Designing a minibinder against a uracil-DNA glycosylase-like protein

The target is a uracil-DNA glycosylase-like domain-containing protein from Methanospirillum.

Target sequence: MHKCGLSPLLSSDCRVLILGSYPSVLSIKAGEYYAHPRNMFWKIMEIILNIPHNQTYTTRISLLLNHGIGLWDVYAACSREKSADAHIKDPVPNELKTLILNHQDIRIIFLNGRAAEKGFRKFFPDISLQTIYLPSSSPAHAVHLEEKIKRWREITKFL

Starting binder sequence: MTLKEVFEVLDKAFEAGDVRFIQYLADYAELLEAGDEEGLKEFDEYIAADGISKEEFKALFKKMSQ

Backbone model:
């Protein structure tokens, strides 16, 4: 069984966890969070936290972690994943409860998109941390970027 | 496709455990909910970059809406 998802990225003193549903094909190939060129995650981070999008991924992650923000996804792996089809069958949730127990400074989980929200509610109903839904960082035209930024800026209140 | 129809199919996809289809349906639903017509025009290109044609997406949607 091949591992399909990305490893969690967070410091020991992480205060905010941003939880997506599952990485895009492009993100998996790159081994990088939010690598799809049409995903607005890094543009949003530049606007709300001044993390320059023209920096290397390693630098962008380092800056993100220094703010106290961690990254993960709801789903860890599938039983089979090298197919090009639209399906990932037999999804396995990540061990989020264990992550939270090992990172006691996490105050809040932001749910990046409705797929992450639904997955969180299904698999982790026993996690008592505050959660806030955010409109997905996946592509939307710039016309709605200001509203998306307004919602995502809520993260800065918990850092 | 109406927002109601997309949410109904999203629930069915979620029960089937189709993680990638769930993600694309949820993204599509958010675009409809926001009235993001430019995002809807670009949606096909977004999923194609991940290796999923609009024909595959539509076929899966029709299959689950039955």
């Amino acid at each position: 069984m091949h591992k399909c998802g990305l490893s969690p990225l967070l410091s020991s003193d992480c205060r905010v966890l941003i939880l997506g549903s599952y990485p895009s094909v492009l993100s998996i190939k790159a081994g990088e969070y939010y690598a799809h060129p049409r995903n607005m995650f890094w543009k949003i981070m530049e606007i709300i936290l001044n993390i320059p999008h023209n920096q290397t991924y390693t630098t962008r992650i380092s800056l993100l972690l220094n703010h106290g923000i961690g990254l993960w996804d709801v789903y860890a792996a599938c039983s089979r994943e090298k197919s090009a089809d639209a399906h990932i069958k037999d999804p396995v949730p990540n061990e989020l409860k264990t992550l939270i127990l090992n990172h006691q400074d996490i105050r809040i989980i932001f749910l990046n998109g409705r797929a992450a929200e639904k997955g969180f509610r299904k698999f982790f109903p026993d996690i008592s941390l505050q959660t806030i839904y955010l409109p997905s960082s996946s592509p939307a035209h710039a016309v709605h970027l200001e509203e998306k930024i307004k919602r995502w800026r809520e993260i800065t209140k918990f850092l | 496709m109406t927002l109601k129809e997309v949410f109904e199919v999203l629930d069915k996809a979620f029960e089937a455990g189709d993680v990638r289809f769930i993600q694309y349906l949820a993204d599509y639903a958010e675009l409809l909910e926001a009235g993001d017509e430019e995002g809807l025009k670009e949606f096909d290109e977004y999923i194609a970059a991940d290796g999923i044609s609009k024909e595959e997406f539509k076929a899966l949607f029709k299959k689950m809406s039955q």

Every structure and binding outcome here is a prediction from computer modeling, not a measurement.

The first mutant, L10D+D11G, changes two residues in the binder's first helix: Leu10, which rests against target Lys118, and Asp11, which forms a salt bridge with it. Would this likely compromise the binder's hold?

Result: Yes, the predicted hold weakens, and the mutant cannot be placed reliably. Removing both partners of Lys118 is a plausible cause.

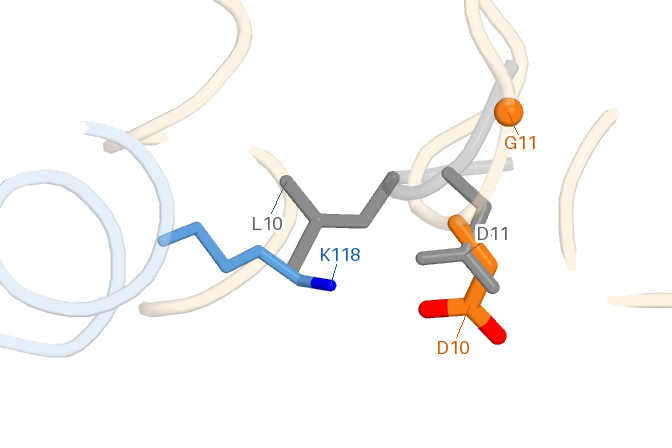
L10D+D11G overlaid on the parent pose near target Lys118, with old side chains gray, new ones orange and target residues blue. Dashes in these pictures mark polar contacts in a single prediction; the discussion ignores those that don't recur across predictions.

Binder Glu30, in helix 2, hydrogen-bonds to target Arg114, Tyr133 and Ser136 and touches Pro135, while binder Leu60, in helix 4, grazes target His87. Does E30R+L60E gain or lose affinity compared with the parent sequence, the best design so far?

Result: It loses predicted affinity and has no dependable pose. Either the reversed charge or the lost leucine could be responsible.

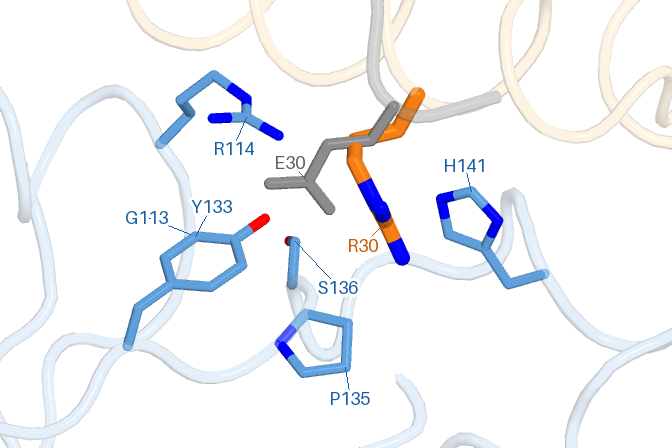
E30R among target Arg114, Tyr133, Pro135 and Ser136.

G17K+D50Y replaces a loop glycine that skims target Ile88, Lys89 and Pro91, and a helix 3 aspartate that touches target Ser24 and hydrogen-bonds to the backbone of Val25 and Leu26. Might this mutant bind more poorly?

Result: Yes, poorer binding is expected. Its placement is uncertain, but tyrosine probably cannot reproduce the small carboxylate's backbone bonds, and the lysine may also contribute.

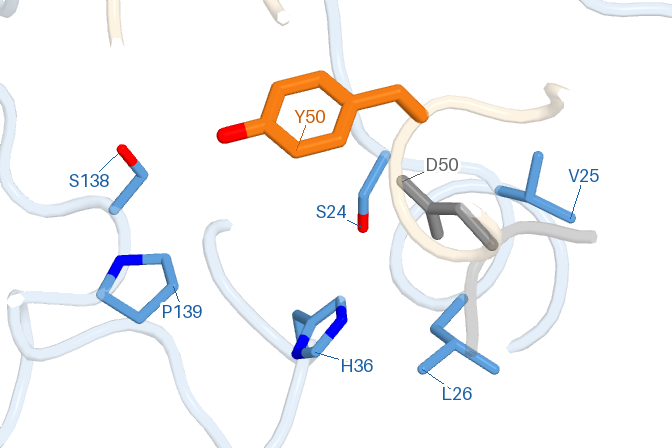
D50Y overlaid on the parent pose near target Ser24, Val25 and Leu26.

In binder helix 2, Val19 sits against target Tyr22, Tyr75 and Pro91, and binder Asp27 hydrogen-bonds to target Ser136 and Ser138. What's the binding verdict on V19I+D27Y?

Result: Favorable, with stronger binding predicted, and this becomes the parent sequence. Ile19 keeps valine's contacts, reaches target Ala77 and Ile88, and forms a backbone hydrogen bond with Ile88. Tyr27 lies against target Ser138 and Pro139 and bonds to the proline's backbone. Both larger side chains plausibly bury more surface, though their contributions cannot be separated.

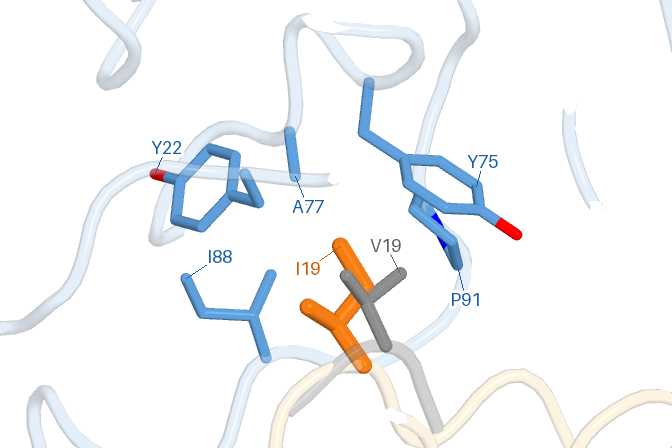
V19I among target Tyr22, Tyr75, Ala77, Ile88 and Pro91.

Binder Asp50 now touches target Ser24 and Val25 and bonds to the Val25 backbone. Would D50T likely compromise the hold?

Result: Yes, a looser hold is predicted. Thr50 contacts target His36 instead, suggesting that a short, neutral side chain cannot anchor the beginning of the target's Val25 helix.

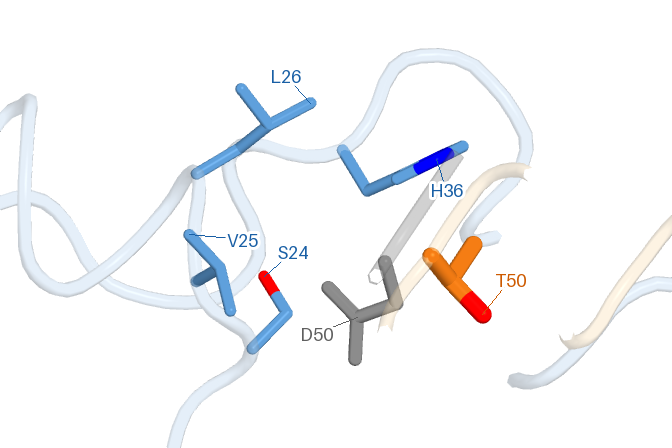
D50T beside target Ser24, Val25, Leu26 and His36.

Binder Glu45, in helix 3, lightly contacts target Arg38. Does E45K gain or lose affinity?

Result: It loses affinity in the model. Lys45 finds no lasting partner, and its positive charge is probably unwelcome near the arginine.

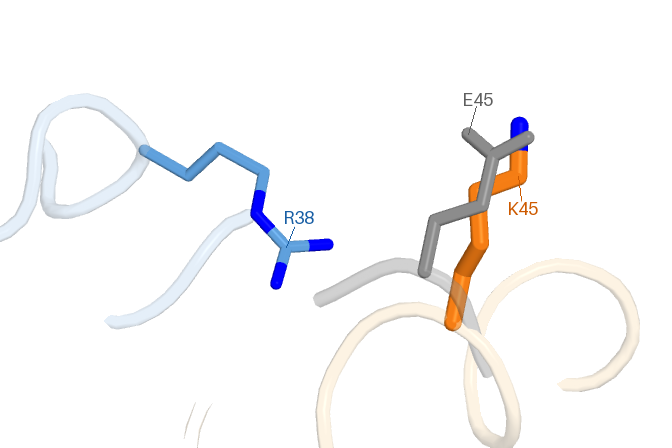
E45K near target Arg38.

In the parent sequence, binder Glu30 touches target Pro135, hydrogen-bonds to Ser136 and forms a salt bridge with Lys148. Might E30L bind more poorly?

Result: Yes, far poorer binding is expected, with no reliable pose. Leucine's side chain offers neither charge nor hydrogen bonds, which this polar site appears to need.

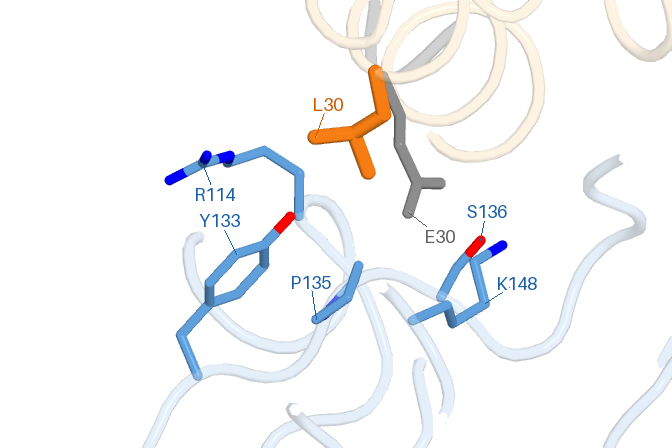
E30L overlaid on the parent pose near target Pro135, Ser136 and Lys148.

E30M puts flexible methionine in place of the same glutamate, the partner of target Ser136 and Lys148. What's the binding verdict?

Result: Unfavorable, with much weaker predicted binding and no settled placement. Length and flexibility apparently cannot substitute for the carboxylate.

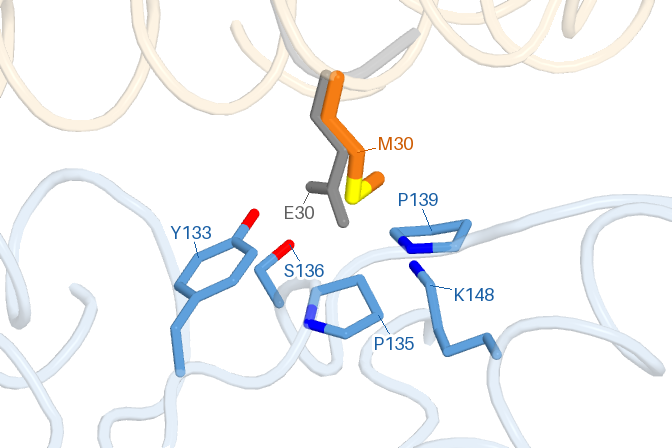
E30M overlaid on the parent pose near target Pro135, Ser136 and Lys148.

Binder Asp36, in a loop, bonds to the backbone of target His141 and touches His144, while binder Leu60 brushes target His87. Would D36P+L60A likely compromise the hold?

Result: Yes, severely, according to the prediction, and no trustworthy pose emerges. Proline may cost the hydrogen bond and distort the loop, while alanine could loosen the binder's own packing.

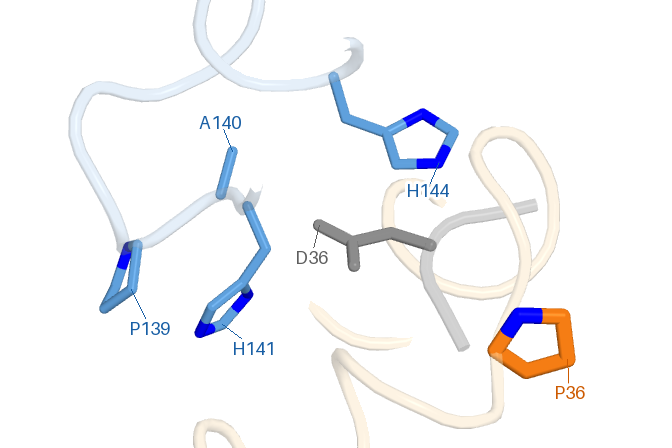
D36P overlaid on the parent pose near target His141 and His144.

Binder Gln23, in helix 2, hydrogen-bonds to target Ser21 and the Tyr22 backbone. Does Q23N gain or lose affinity?

Result: Neither; predicted affinity is about the same, and the parent sequence stays. Asn23 makes the same bonds, so the shorter amide seems sufficient.

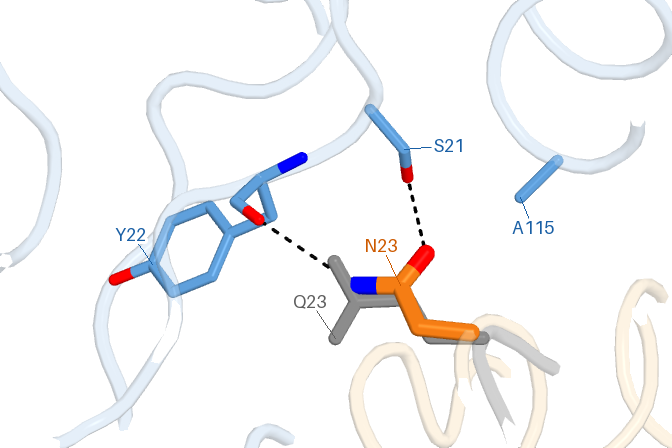
Q23N beside target Ser21, Tyr22 and Ala115.

Binder Tyr46, in helix 3, nestles against target His36, Arg38 and Pro139. Might Y46T bind more poorly?

Result: Yes, poorer binding is expected. Thr46 hydrogen-bonds to Arg38, but that probably does not repay the loss of the ring's broad contact.

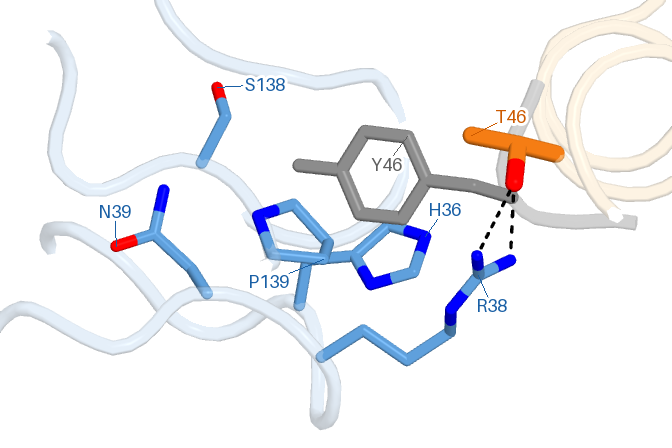
Y46T among target His36, Arg38 and Pro139.

Binder Gly35, in the loop after helix 2, hydrogen-bonds through its backbone to target His144. What's the binding verdict on G35L?

Result: Unfavorable, with far weaker binding predicted. There is no reliable pose to explain why, but the loop may need a backbone shape that glycine adopts more easily than leucine.

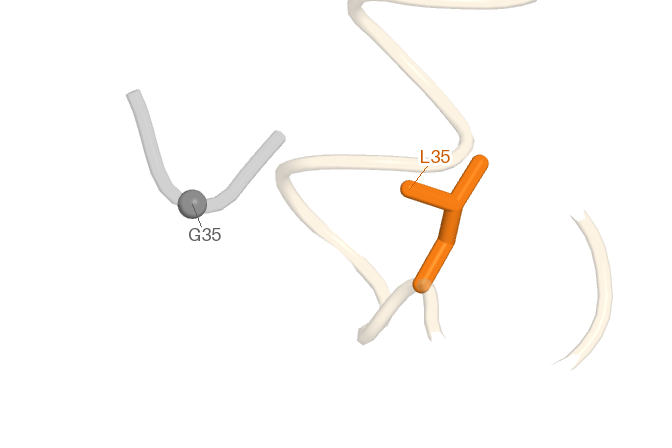
G35L overlaid on the parent pose, with no target residue close enough to draw.

D36L+D50Y replaces two binder aspartates, which bond to the backbones of target His141 and Val25, respectively. Would it likely compromise the hold?

Result: Yes, the predicted hold is much weaker, and the placement is unresolved. Losing both polar anchors is a likely reason, although neither mutation can be blamed alone.

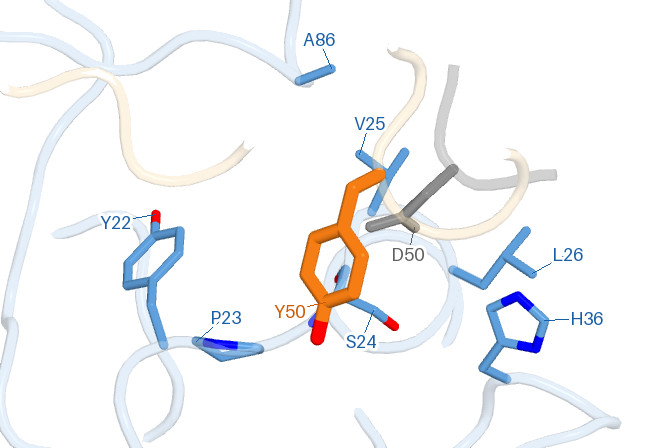
D50Y overlaid on the parent pose near target Ser24, Val25, Leu26 and His36.

E30R, now by itself, reverses the charge of the binder residue that meets target Ser136 and Lys148. Does this mutant gain or lose affinity?

Result: It loses a great deal of computed affinity and has no dependable pose. Repulsion from Lys148 may contribute, but the neutral replacements also fare badly, pointing to the missing carboxylate.

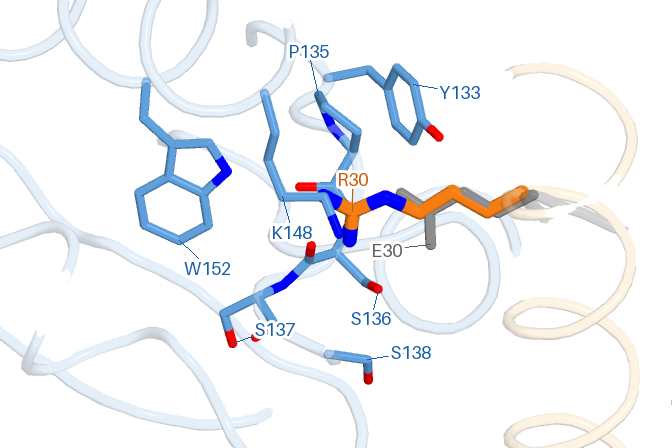
E30R overlaid on the parent pose near target Ser136, Lys148 and Trp152.

Binder Gln23 bonds to target Ser21 and Tyr22, while binder Tyr27 covers target Ser138 and Pro139 and bonds to the latter's backbone. Might Q23F+Y27L bind more poorly?

Result: Yes, weaker binding is expected. Phe23 only grazes target Ser21, Ala115 and Ser138, and Leu27 keeps the packing without the bond. Nonpolar contact seems a poor exchange for these hydrogen bonds.

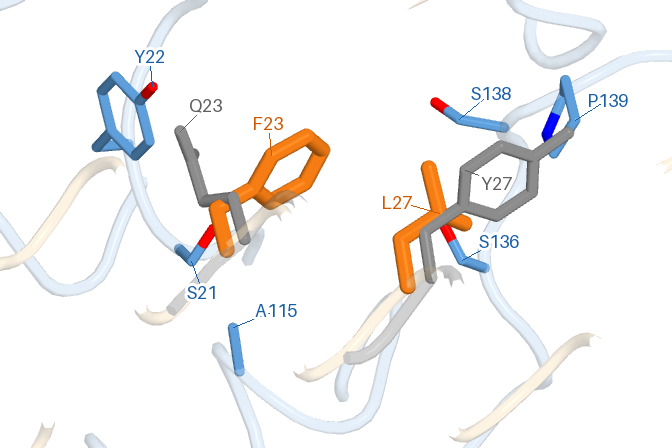
Q23F+Y27L among target Ser21, Tyr22, Ser138 and Pro139.

Binder Gly17 skims the target loop from Ile88 to Pro91, and binder Ala49, in helix 3, brushes target Leu26 and His36. What's the binding verdict on G17L+A49I?

Result: Unfavorable, with weaker binding predicted. Leu17 meets target Pro91 and Ile49 meets target His36, but binder Ile19 loses its backbone bond to target Ile88, and binder Glu30 its salt bridge. The added bulk may shift the binder's seating.

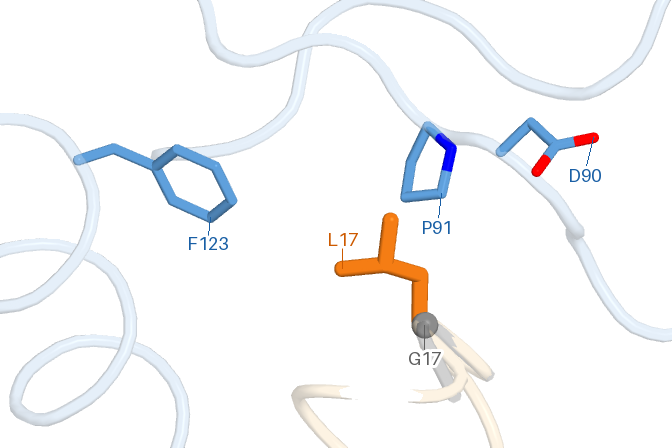
G17L near target Asp90, Pro91 and Phe123.

Binder Asp18, in the loop before helix 2, makes only glancing contact with target His87 and Ile88. Would D18L likely compromise the hold?

Result: Yes, the modeled hold weakens greatly, with no reliable pose. Such light contacts do not explain the loss; the aspartate may help stabilize the start of its neighboring binder helix.

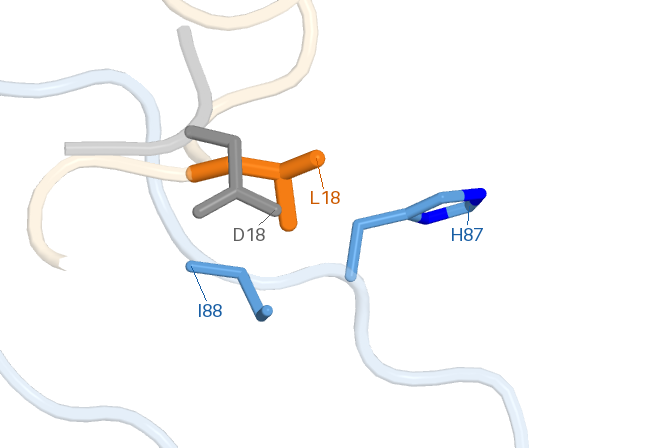
D18L beside target His87 and Ile88.

Binder Ile22, in helix 2, rests on target Ala115. Does I22L gain or lose affinity?

Result: It gains predicted affinity and becomes the parent sequence. Leu22 still touches Ala115, and binder Asp50 regains a bond to the target Leu26 backbone, though other contacts lapse. The contacts give no clear explanation, but leucine generally suits a helix better than isoleucine.

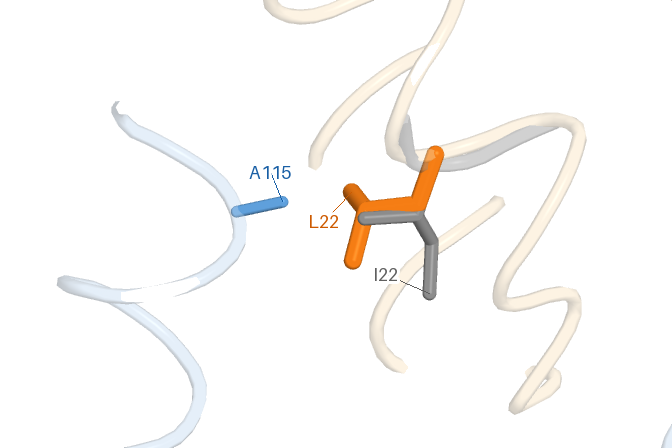
I22L beside target Ala115.

In this parent sequence, binder Phe7, in helix 1, leans on target Arg114. Might F7L bind more poorly?

Result: No, it is predicted to bind better, and the mutation is kept. Leu7 scarcely reaches Arg114, so direct contact does not account for the gain.

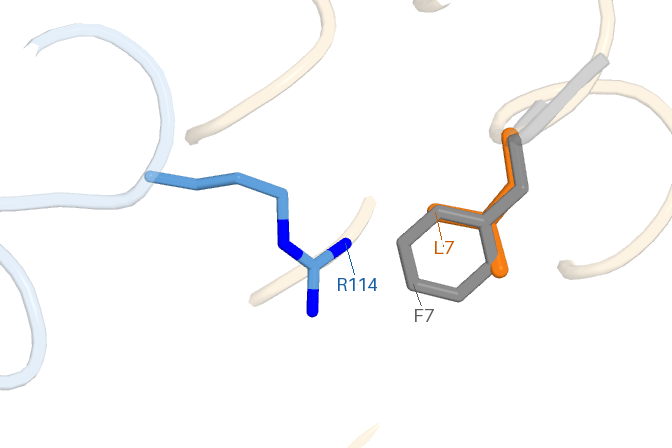
F7L near target Arg114.

The best design overall carries F7L+V19I+I22L+D27Y. It is predicted to bind far better than the starting binder, and its interface is modeled with confidence.

Final binder sequence: MTLKEVLEVLDKAFEAGDIRFLQYLAYYAELLEAGDEEGLKEFDEYIAADGISKEEFKALFKKMSQ

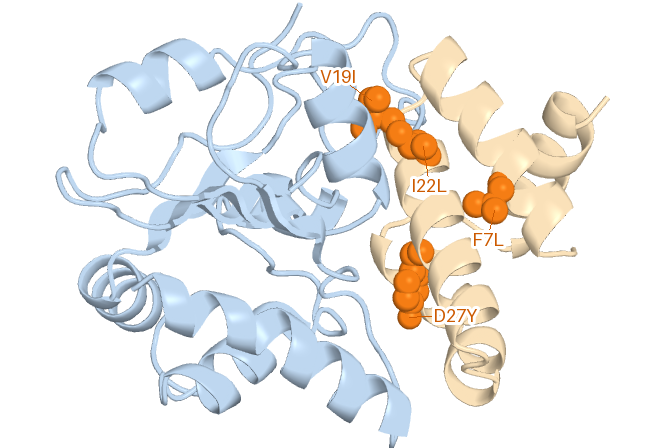
The whole final complex, with the target pale blue, the binder pale orange and side chains that differ from the start as orange spheres.

The predictions favor a binder whose second helix combines nonpolar packing with specific polar bonds. That means isoleucine at 19 against target Tyr75 and Pro91, leucine at 22 against target Ala115, and tyrosine at 27 over target Ser138 and Pro139, with the gain from 19 and 27 seen only as a pair. Position 23 accepts either glutamine or asparagine for bonding to target Ser21 and Tyr22. The clearest preference is glutamate at 30, facing target Ser136 and Lys148.

Around that helix, the predictions favor leucine at 7, the Tyr46 ring and an acidic residue at 45 near target Arg38, and the binder loop residues Asp18 and Gly35. They also favor Asp50 for bonding to the target backbone at Val25 and Leu26. Paired mutations suggest keeping binder Asp36 by target His141, and binder Leu10 and Asp11 by target Lys118. The changes to avoid, as modeled, are swapping these carboxylates for nonpolar or positive side chains, shrinking Tyr46 to threonine, and putting bulky residues in place of the loop glycines.